The target is an Imm8 family immunity protein from the Sinorhizobium/Ensifer group.

Target sequence: MKASYHGYRILDHDKQGAGWQPDDPEDFEFSIDFYAGSGCGADAFAAEVCSPRRFLKKHATSLCSPQGVLIMPSFDLVALNNFLRELCEGTEAQTWDALALKLNATGRWEFAHRT

Starting minibinder sequence: MKPIIHRIFLPEEEKGKVKLQMLRIQGDITEEDVKKIKKNGIDVSFSNGELTISRRVDGKITKEDIEKVIEVIRKVVEDEELLKFVKEKLERLL

Predicted structure:
Amino acid sequence: MKASYHGYRILDHDKQGAGWQPDDPEDFEFSIDFYAGSGCGADAFAAEVCSPRRFLKKHATSLCSPQGVLIMPSFDLVALNNFLRELCEGTEAQTWDALALKLNATGRWEFAHRT
Amino acid sequence: MKPIIHRIFLPEEEKGKVKLQMLRIQGDITEEDVKKIKKNGIDVSFSNGELTISRRVDGKITKEDIEKVIEVIRKVVEDEELLKFVKEKLERLL
Repeated sequence: MKASYHGYRILDHDKQGAGWQPDDPEDFEFSIDFYAGSGCGADAFAAEVCSPRRFLKKHATSLCSPQGVLIMPSFDLVALNNFLRELCEGTEAQTWDALALKLNATGRWEFAHRT
Repeated sequence: MKPIIHRIFLPEEEKGKVKLQMLRIQGDITEEDVKKIKKNGIDVSFSNGELTISRRVDGKITKEDIEKVIEVIRKVVEDEELLKFVKEKLERLL
């Protein structure tokens, strides 16, 4: 089966307006859910979107193994949406749970702790 | 576009509250539909084409909680395949 992309949502309350932009397009972070499914509905996958400069500021002194972090060099929601669509629509597996576990590498699947 | 239900579990912030979200029902939800849902003791908000449904439960969500949510959604959604998807998704929370 193949995943279908059902869009994304910015979770930060102050960043949900259609015209929202960070003060600095190269220094930002925000949280999203993106949605993927194989039928009439979808599951949520949680990710953080960061500029490289913001990511480095957060992890300047520690080893990290990021999961669910998307690095975007400059703020561009069109590029974000296109990336998520290609990721989801390029993902295949035998079952939905197997497919969702593949997407779990990029965004934390809402049911990952129950598999 | 078909409706999508997502769950956000926030027990530490609201102690026993389980939030259920119905995401992106294109053109199918009206303010009247929202009012039908609210009458059944379920907290509902609608913004930017997204319906959020939440129900505070004491502790773990139960089969009865799920059936109440499904009964309410059925009043505004006549797609049985979608209702089955919603029920199965919610049942993963048991």

Nothing here has been measured, and all structures and effects on binding are a model's predictions.

For the F85K+R92K variant, binding to the target probably deteriorates relative to the starting design, which serves as the baseline. Both positions lie on the binder's third helix. Phe85 rests against the target's Cys40, Gly41 and Ala42, while Arg92 forms a salt bridge with Asp97, lies against Phe111 and makes a backbone hydrogen bond to Arg114. The variant cannot be placed reliably on the target. Lysine is plausibly a poor substitute for a flat ring against such small residues, but neither mutation is isolated.

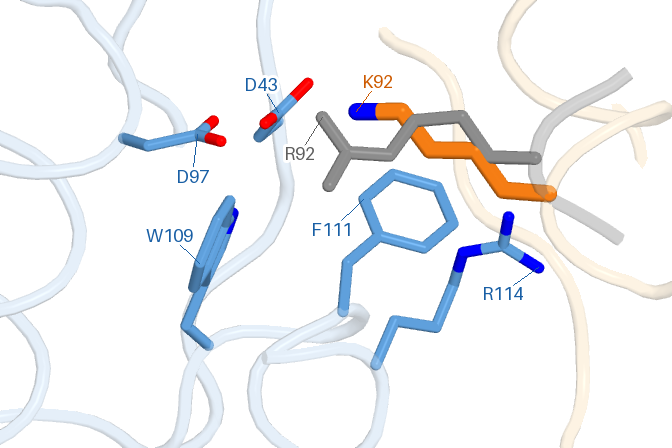
R92K is shown with target Asp97, Trp109, Phe111 and Arg114, with the old side chain gray, the new one orange and the target's residues blue. Only one of the repeated predictions is pictured each time, with dashes for its possible hydrogen bonds; the text follows the consensus of the predictions, so the two can differ.

With R7Y+R92K in place, the binder appears in the model to underperform the baseline. Its Arg7, on the first strand, only grazes the target's Glu110, and tyrosine removes a positive charge near that acid. At binder position 92, lysine keeps the charge but lacks arginine's flat guanidinium group. No dependable arrangement of the complex emerges, and either loss could be responsible.

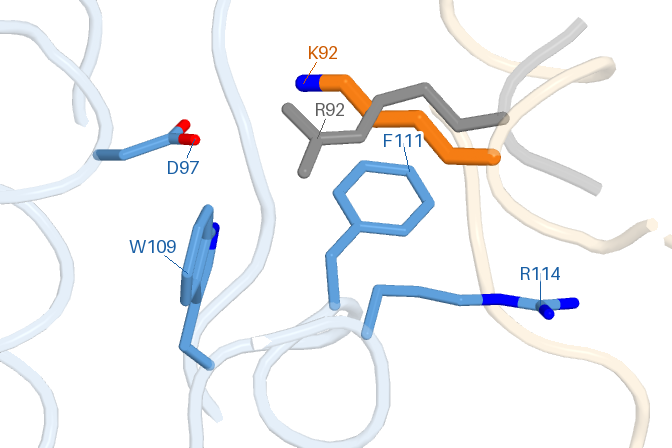
R92K is shown beside target Asp97, Trp109, Phe111 and Arg114.

The complex formed by the target and the binder bearing L82F+R92E is predicted to be looser than with the baseline. Leu82, on the binder's third helix, touches the target's Cys40, and phenylalanine adds bulk there. Glu92 puts a negative charge where arginine pairs with the target's Asp97. Repulsion is a reasonable inference, although the design yields no trustworthy structure in which to check it.

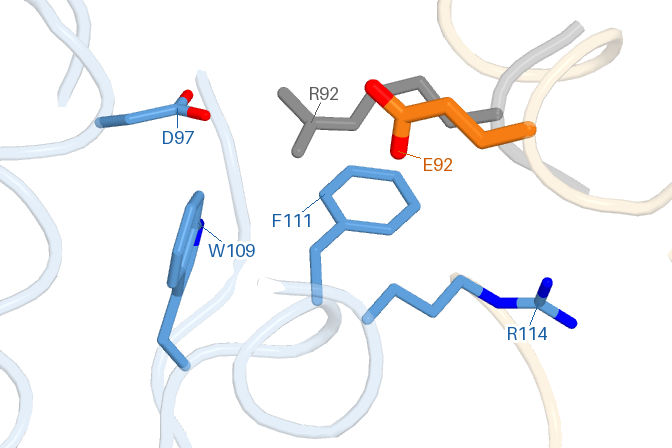
The variant carrying R92E is laid onto the baseline's pose, beside target Asp97, Trp109, Phe111 and Arg114.

Against the target, the R24Y+F85Y+L93V variant is expected to perform on par with the baseline. Tyr85 keeps an aromatic ring against the target's Gly41 and adds hydrogen bonds to Asp43 and the backbone of Ala42. Val93, near the binder's C terminus, leans on the target's Arg114 and makes a backbone hydrogen bond to it, where leucine only brushes Phe111 and Arg114. On the second strand, Tyr24 gives up arginine's faint contact with target His6. Meanwhile, the binder's Lys89 loses its hydrogen bond to Ala42 and its salt bridge with Glu110. Gains and losses may cancel, and the mutations are not retained.

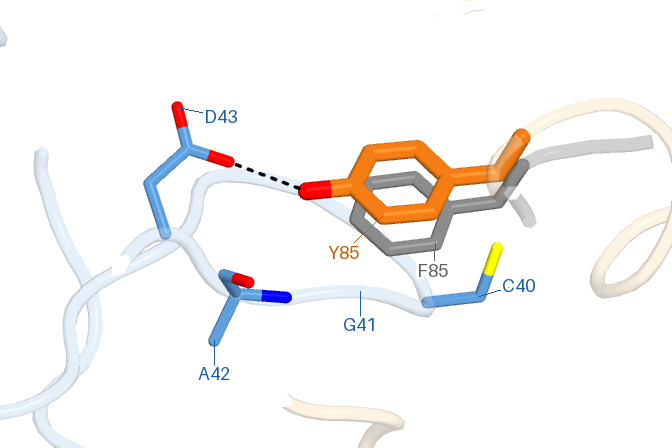
F85Y is shown with target Cys40, Gly41, Ala42 and Asp43.

With P3F+R24Y+F85Y in place, the target is predicted to be engaged about as well as by the baseline. The binder shifts, and Phe3 on its first strand just reaches the target's Cys40 and Gly41, whereas proline has no lasting contact. Tyr24 now lies against target Arg9. Tyr85 covers Cys40 and Gly41 and again bonds to Ala42 and Asp43, while the binder's Lys89 loses the same interactions as before. This recurrence suggests that Tyr85 and Lys89 compete for the Ala42 backbone. The starting design remains the baseline.

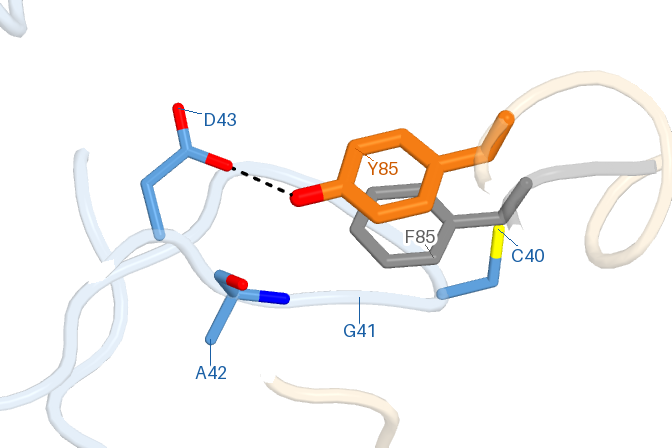
Target Cys40, Gly41, Ala42 and Asp43 are drawn around F85Y.

By the model's reckoning, the E50K+L82F variant is a weaker binder than the baseline. Glu50, on the binder's fourth strand, forms a salt bridge with the target's Arg9, so lysine would set two positive charges together. The variant's position on the target is unresolved, however, and the larger ring at position 82, next to target Cys40, may share the blame.

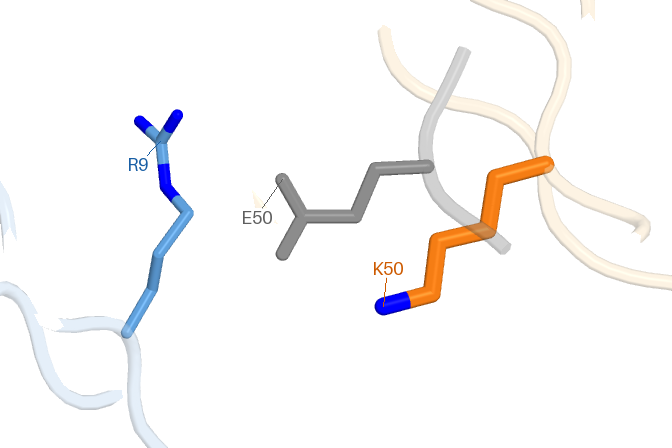
E50K is shown with target Arg9.

For the M1Q+Q21D+L23F variant, predicted binding persists essentially unchanged. Neither the binder's N-terminal residue nor position 23 on its second strand holds a contact with the target before or after mutation, and Asp21 loses only glutamine's glancing contact with target Arg9. These positions seem to contribute little in this design, which is set aside.

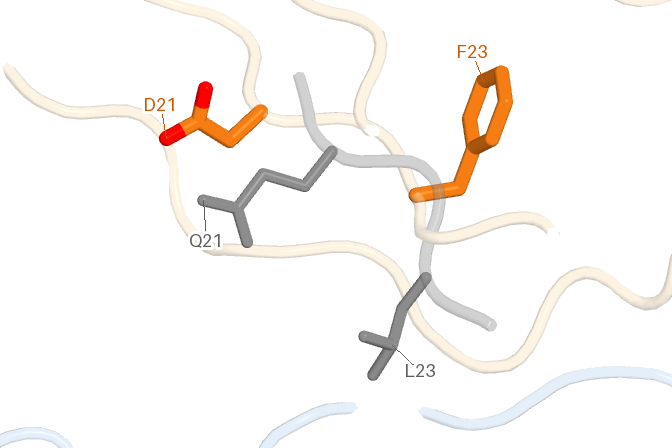
Q21D and L23F are shown with the old binder laid onto the new pose, and no target residue is near enough to draw.

With P3F+K68E+F85Y in place, the modelled binder appears to outbind the baseline. It settles differently on the target, with Phe3 skimming Cys40 and Tyr85 resting on Cys40 and Gly41 while hydrogen bonding to the Ala42 backbone. The binder's Leu93 gains packing against target Phe111, although Lys89 again loses its bonds to Ala42 and Glu110. Position 68, on the second helix, stays out of contact as either lysine or glutamate. This design differs from the neutral P3F+R24Y+F85Y only in keeping Arg24 and carrying Glu68, so one or both presumably matter. All three mutations are carried forward as the new baseline.

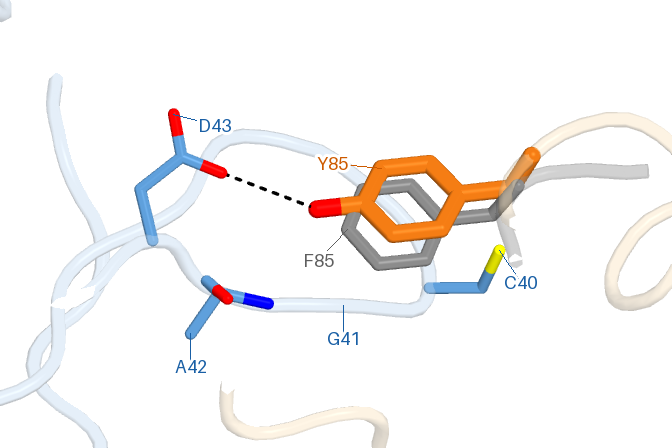
F85Y is shown alongside target Cys40, Gly41, Ala42 and Asp43.

The computed complex between the target and the binder bearing H6I+R92K is likely looser than with the new baseline. The binder's His6, on the first strand, sits against target Tyr35, whereas Ile6 instead makes a backbone-to-backbone hydrogen bond with Ala42. The binder's Ile4 gains a similar bond, and Phe3 gains packing against the target's His6 and Ala42. Lys92 preserves the contacts with Asp97 and Phe111 and makes a backbone hydrogen bond to Arg114, but lacks the packing on target Trp109 that arginine has in this baseline. The lost contacts with aromatic rings may outweigh the additions.

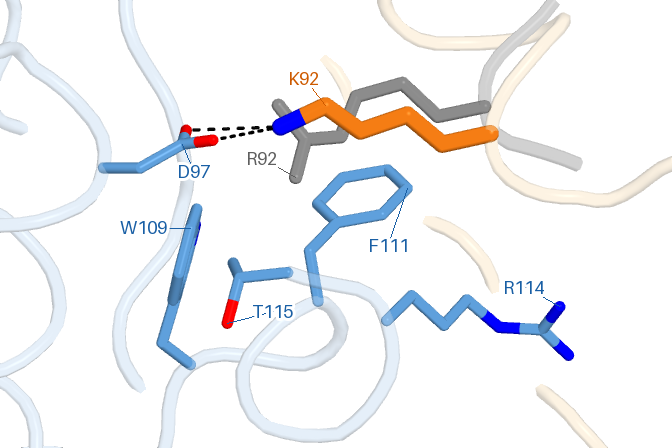
R92K is shown with target Asp97, Trp109, Phe111, Arg114 and Thr115.

Against the target, the H6S+I8K variant is predicted to perform worse than the baseline. Both mutations fall on the first strand. The small Ser6 gives up histidine's packing on target Tyr35 and has only marginal contact with Asp33, Ala44 and Glu110, while Lys8, like the isoleucine it replaces, finds no stable partner. The binder shifts and its Arg92 leaves Trp109. This design and the preceding one thus lose the same contacts, which suggests, without proving, that they are useful.

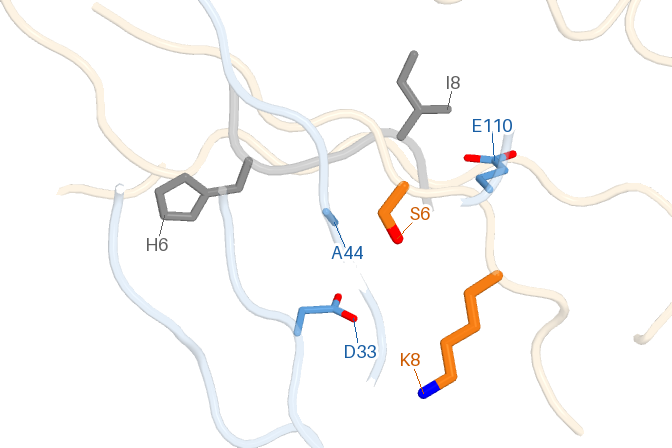
H6S and I8K are shown near target Asp33, Ala44 and Glu110, with the old binder laid onto the new pose.

With E81L+L93K in place, the target is expected to be engaged less well than by the baseline. Position 81, on the third helix, only brushes target Cys40 with either side chain. Lys93 keeps leucine's packing on Phe111 and its backbone hydrogen bond to Arg114, and adds packing and a salt bridge with the target's Glu110. The contacts do not explain the decline, and an extra salt bridge evidently does not guarantee a better design.

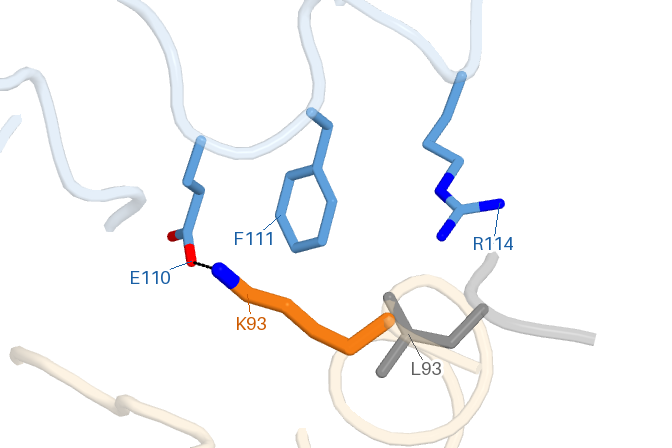
L93K is shown with target Glu110, Phe111 and Arg114.

By the model's reckoning, the E50P+Y85E variant is a far weaker binder than the baseline. No credible complex is obtained, so any explanation rests on the old contacts. Pro50 removes the charge that pairs with target Arg9 and, lacking a backbone amide hydrogen, may disturb the fourth strand. Glu85 takes the ring away from the target's Cys40 and Gly41 and would bring a negative charge near Asp43.

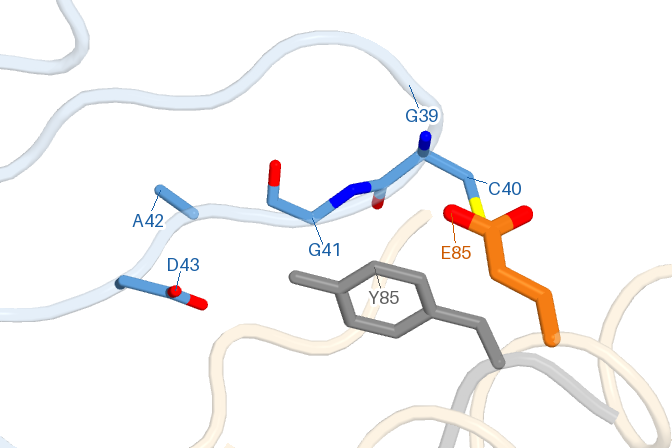
The variant carrying Y85E is laid onto the baseline's pose, beside target Gly39, Cys40, Gly41, Ala42 and Asp43.

For the Q21M+K39S variant, binding to the target is predicted to improve. Neither position 21, on the binder's second strand, nor position 39, in a loop, makes sustained contact before or after mutation, and the binder's Lys89 even loses its packing on target Phe111. The interface offers no explanation, though an effect within the binder itself is possible. Both mutations join the baseline.

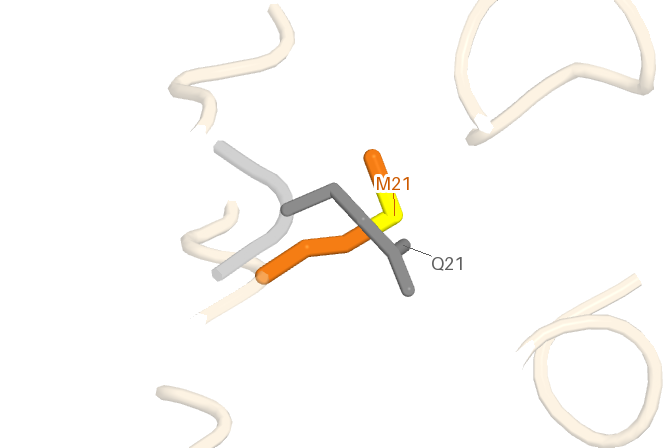
Q21M is shown with no target residue close enough to draw.

With E12K+L93V in place, the binder appears in the model to outbind the baseline by a wide margin. The smaller, branched Val93 keeps leucine's packing on target Phe111 and restores the backbone hydrogen bond to Arg114, while the binder's Lys89 returns to Phe111. Position 12, in a loop, has no persistent contact with either side chain, although lysine might favor an acidic target at long range. L93V also occurs in an earlier neutral design, so the gain cannot be assigned to valine alone. Both mutations are carried into the baseline.

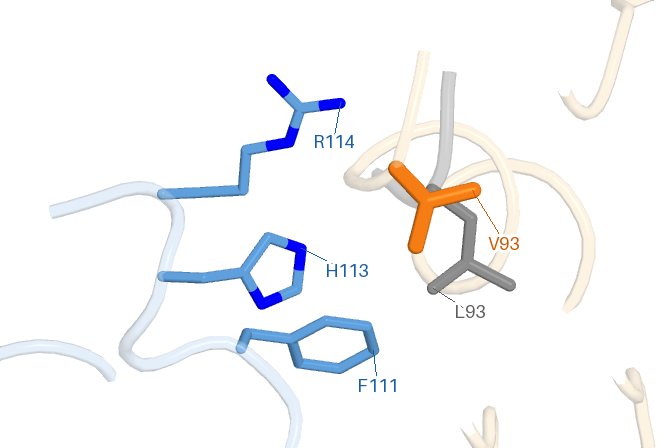
L93V is shown with target Phe111, His113 and Arg114.

The complex formed by the target and the binder bearing I5M+K89E is predicted to be much looser than with the baseline. Lys89, on the third helix, forms a salt bridge with target Asp43 and lies against Phe111, so glutamate would turn an attraction into a repulsion. On the first strand, flexible methionine replaces the Ile5 that rests on target Tyr35. The charge reversal is a plausible cause, but the variant has no well-defined placement and the two effects cannot be separated.

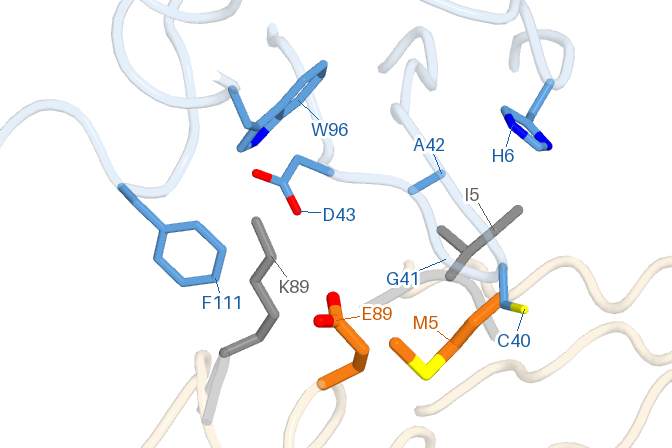
I5M and K89E are shown with target residues including His6, Ala42, Asp43, Trp96 and Phe111.

Against the target, the R24Q+R92E variant is expected to perform far worse than the baseline. The binder's Arg24 lies against target Arg9 despite their like charges, so glutamine could relieve repulsion but also cost packing. Glu92 replaces an arginine that engages Asp97, Trp109, Phe111 and Arg114. As with the earlier design containing R92E, no reliable binding mode is found, consistent with an acid being unwelcome beside the target's Asp97.

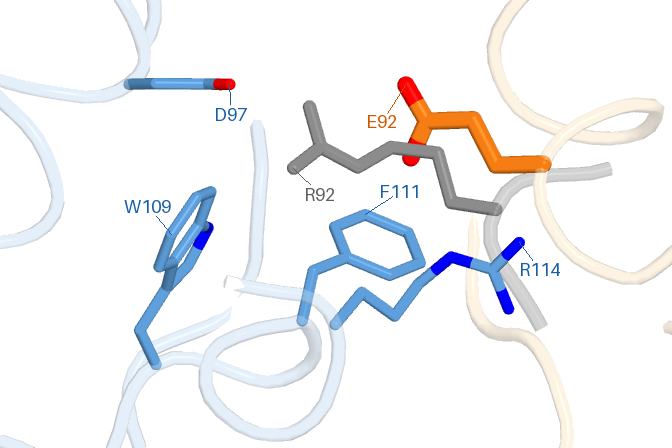
R92E is shown with target Asp97, Trp109, Phe111 and Arg114.

With I5V+E50T in place, the target is predicted to be engaged far less well than by the baseline. Val5 still rests on target Tyr35, and the binder's Tyr85 regains a hydrogen bond to the Ala42 backbone. The short, neutral Thr50, however, loses the salt bridge with target Arg9 and makes nothing in its place. That loss is the likeliest cause, although the smaller side chain at position 5 may contribute.

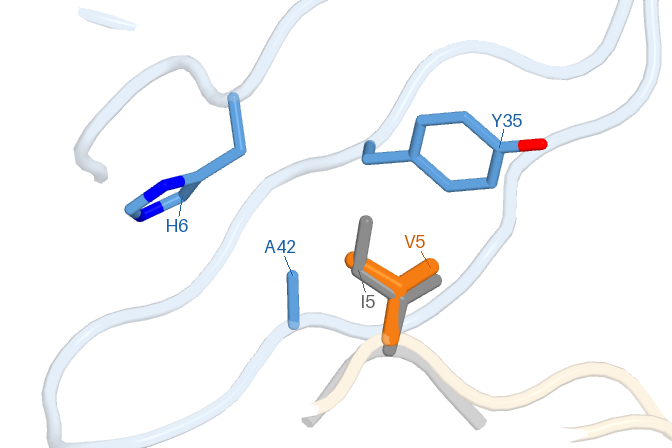
I5V is shown with target His6, Tyr35 and Ala42.

The best design overall carries P3F+E12K+Q21M+K39S+K68E+F85Y+L93V. It is predicted to bind far better than the starting design, and its interface is modelled with confidence.

Final sequence: MKFIIHRIFLPKEEKGKVKLMMLRIQGDITEEDVKKIKSNGIDVSFSNGELTISRRVDGKITKEDIEEVIEVIRKVVEDEELLKYVKEKLERVL

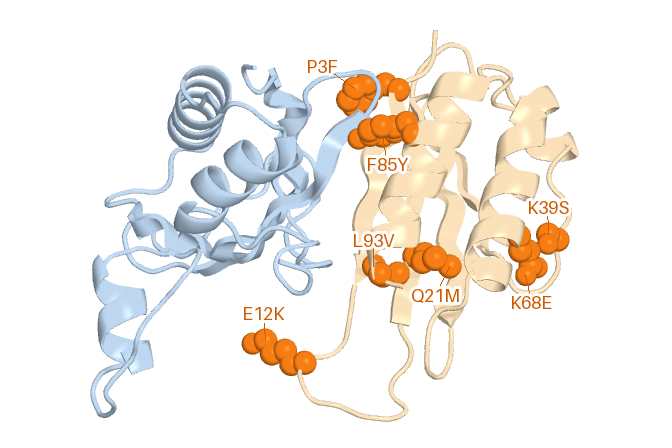
The final complex is shown with the target pale blue, the binder pale orange and the side chains that differ from the start as orange spheres.

The predictions favor a binder that meets this target mainly with its first strand and third helix. On the strand, Ile4 and His6 pair backbone to backbone with the target's Cys40 to Ala42 segment, the aromatic Phe3 covers that segment, and the hydrophobic Ile5 rests on Tyr35. The binder's His6 also hydrogen bonds to Asp43 and Glu110, and its Arg7 pairs with Asp33. On the helix, the favored residues are leucine at 82 and an aromatic ring at 85 over the target's Cys40 region, lysine at 89 for Asp43, arginine at 92 for Asp97 and the rings of Trp109 and Phe111, and a compact hydrophobic residue at 93 against Phe111. On the fourth strand, glutamate at 50 complements the target's Arg9.

The predictions disfavor designs that remove the acid at binder position 50, put an acid at 89 or 92, place a charge at 85 or 93, enlarge Leu82, or replace His6 or Arg92, even when lysine preserves the latter's charge. Because every design combines mutations, these preferences are inferences, and because every improvement includes a mutation outside the interface, the predictions also support exploring positions that do not touch the target.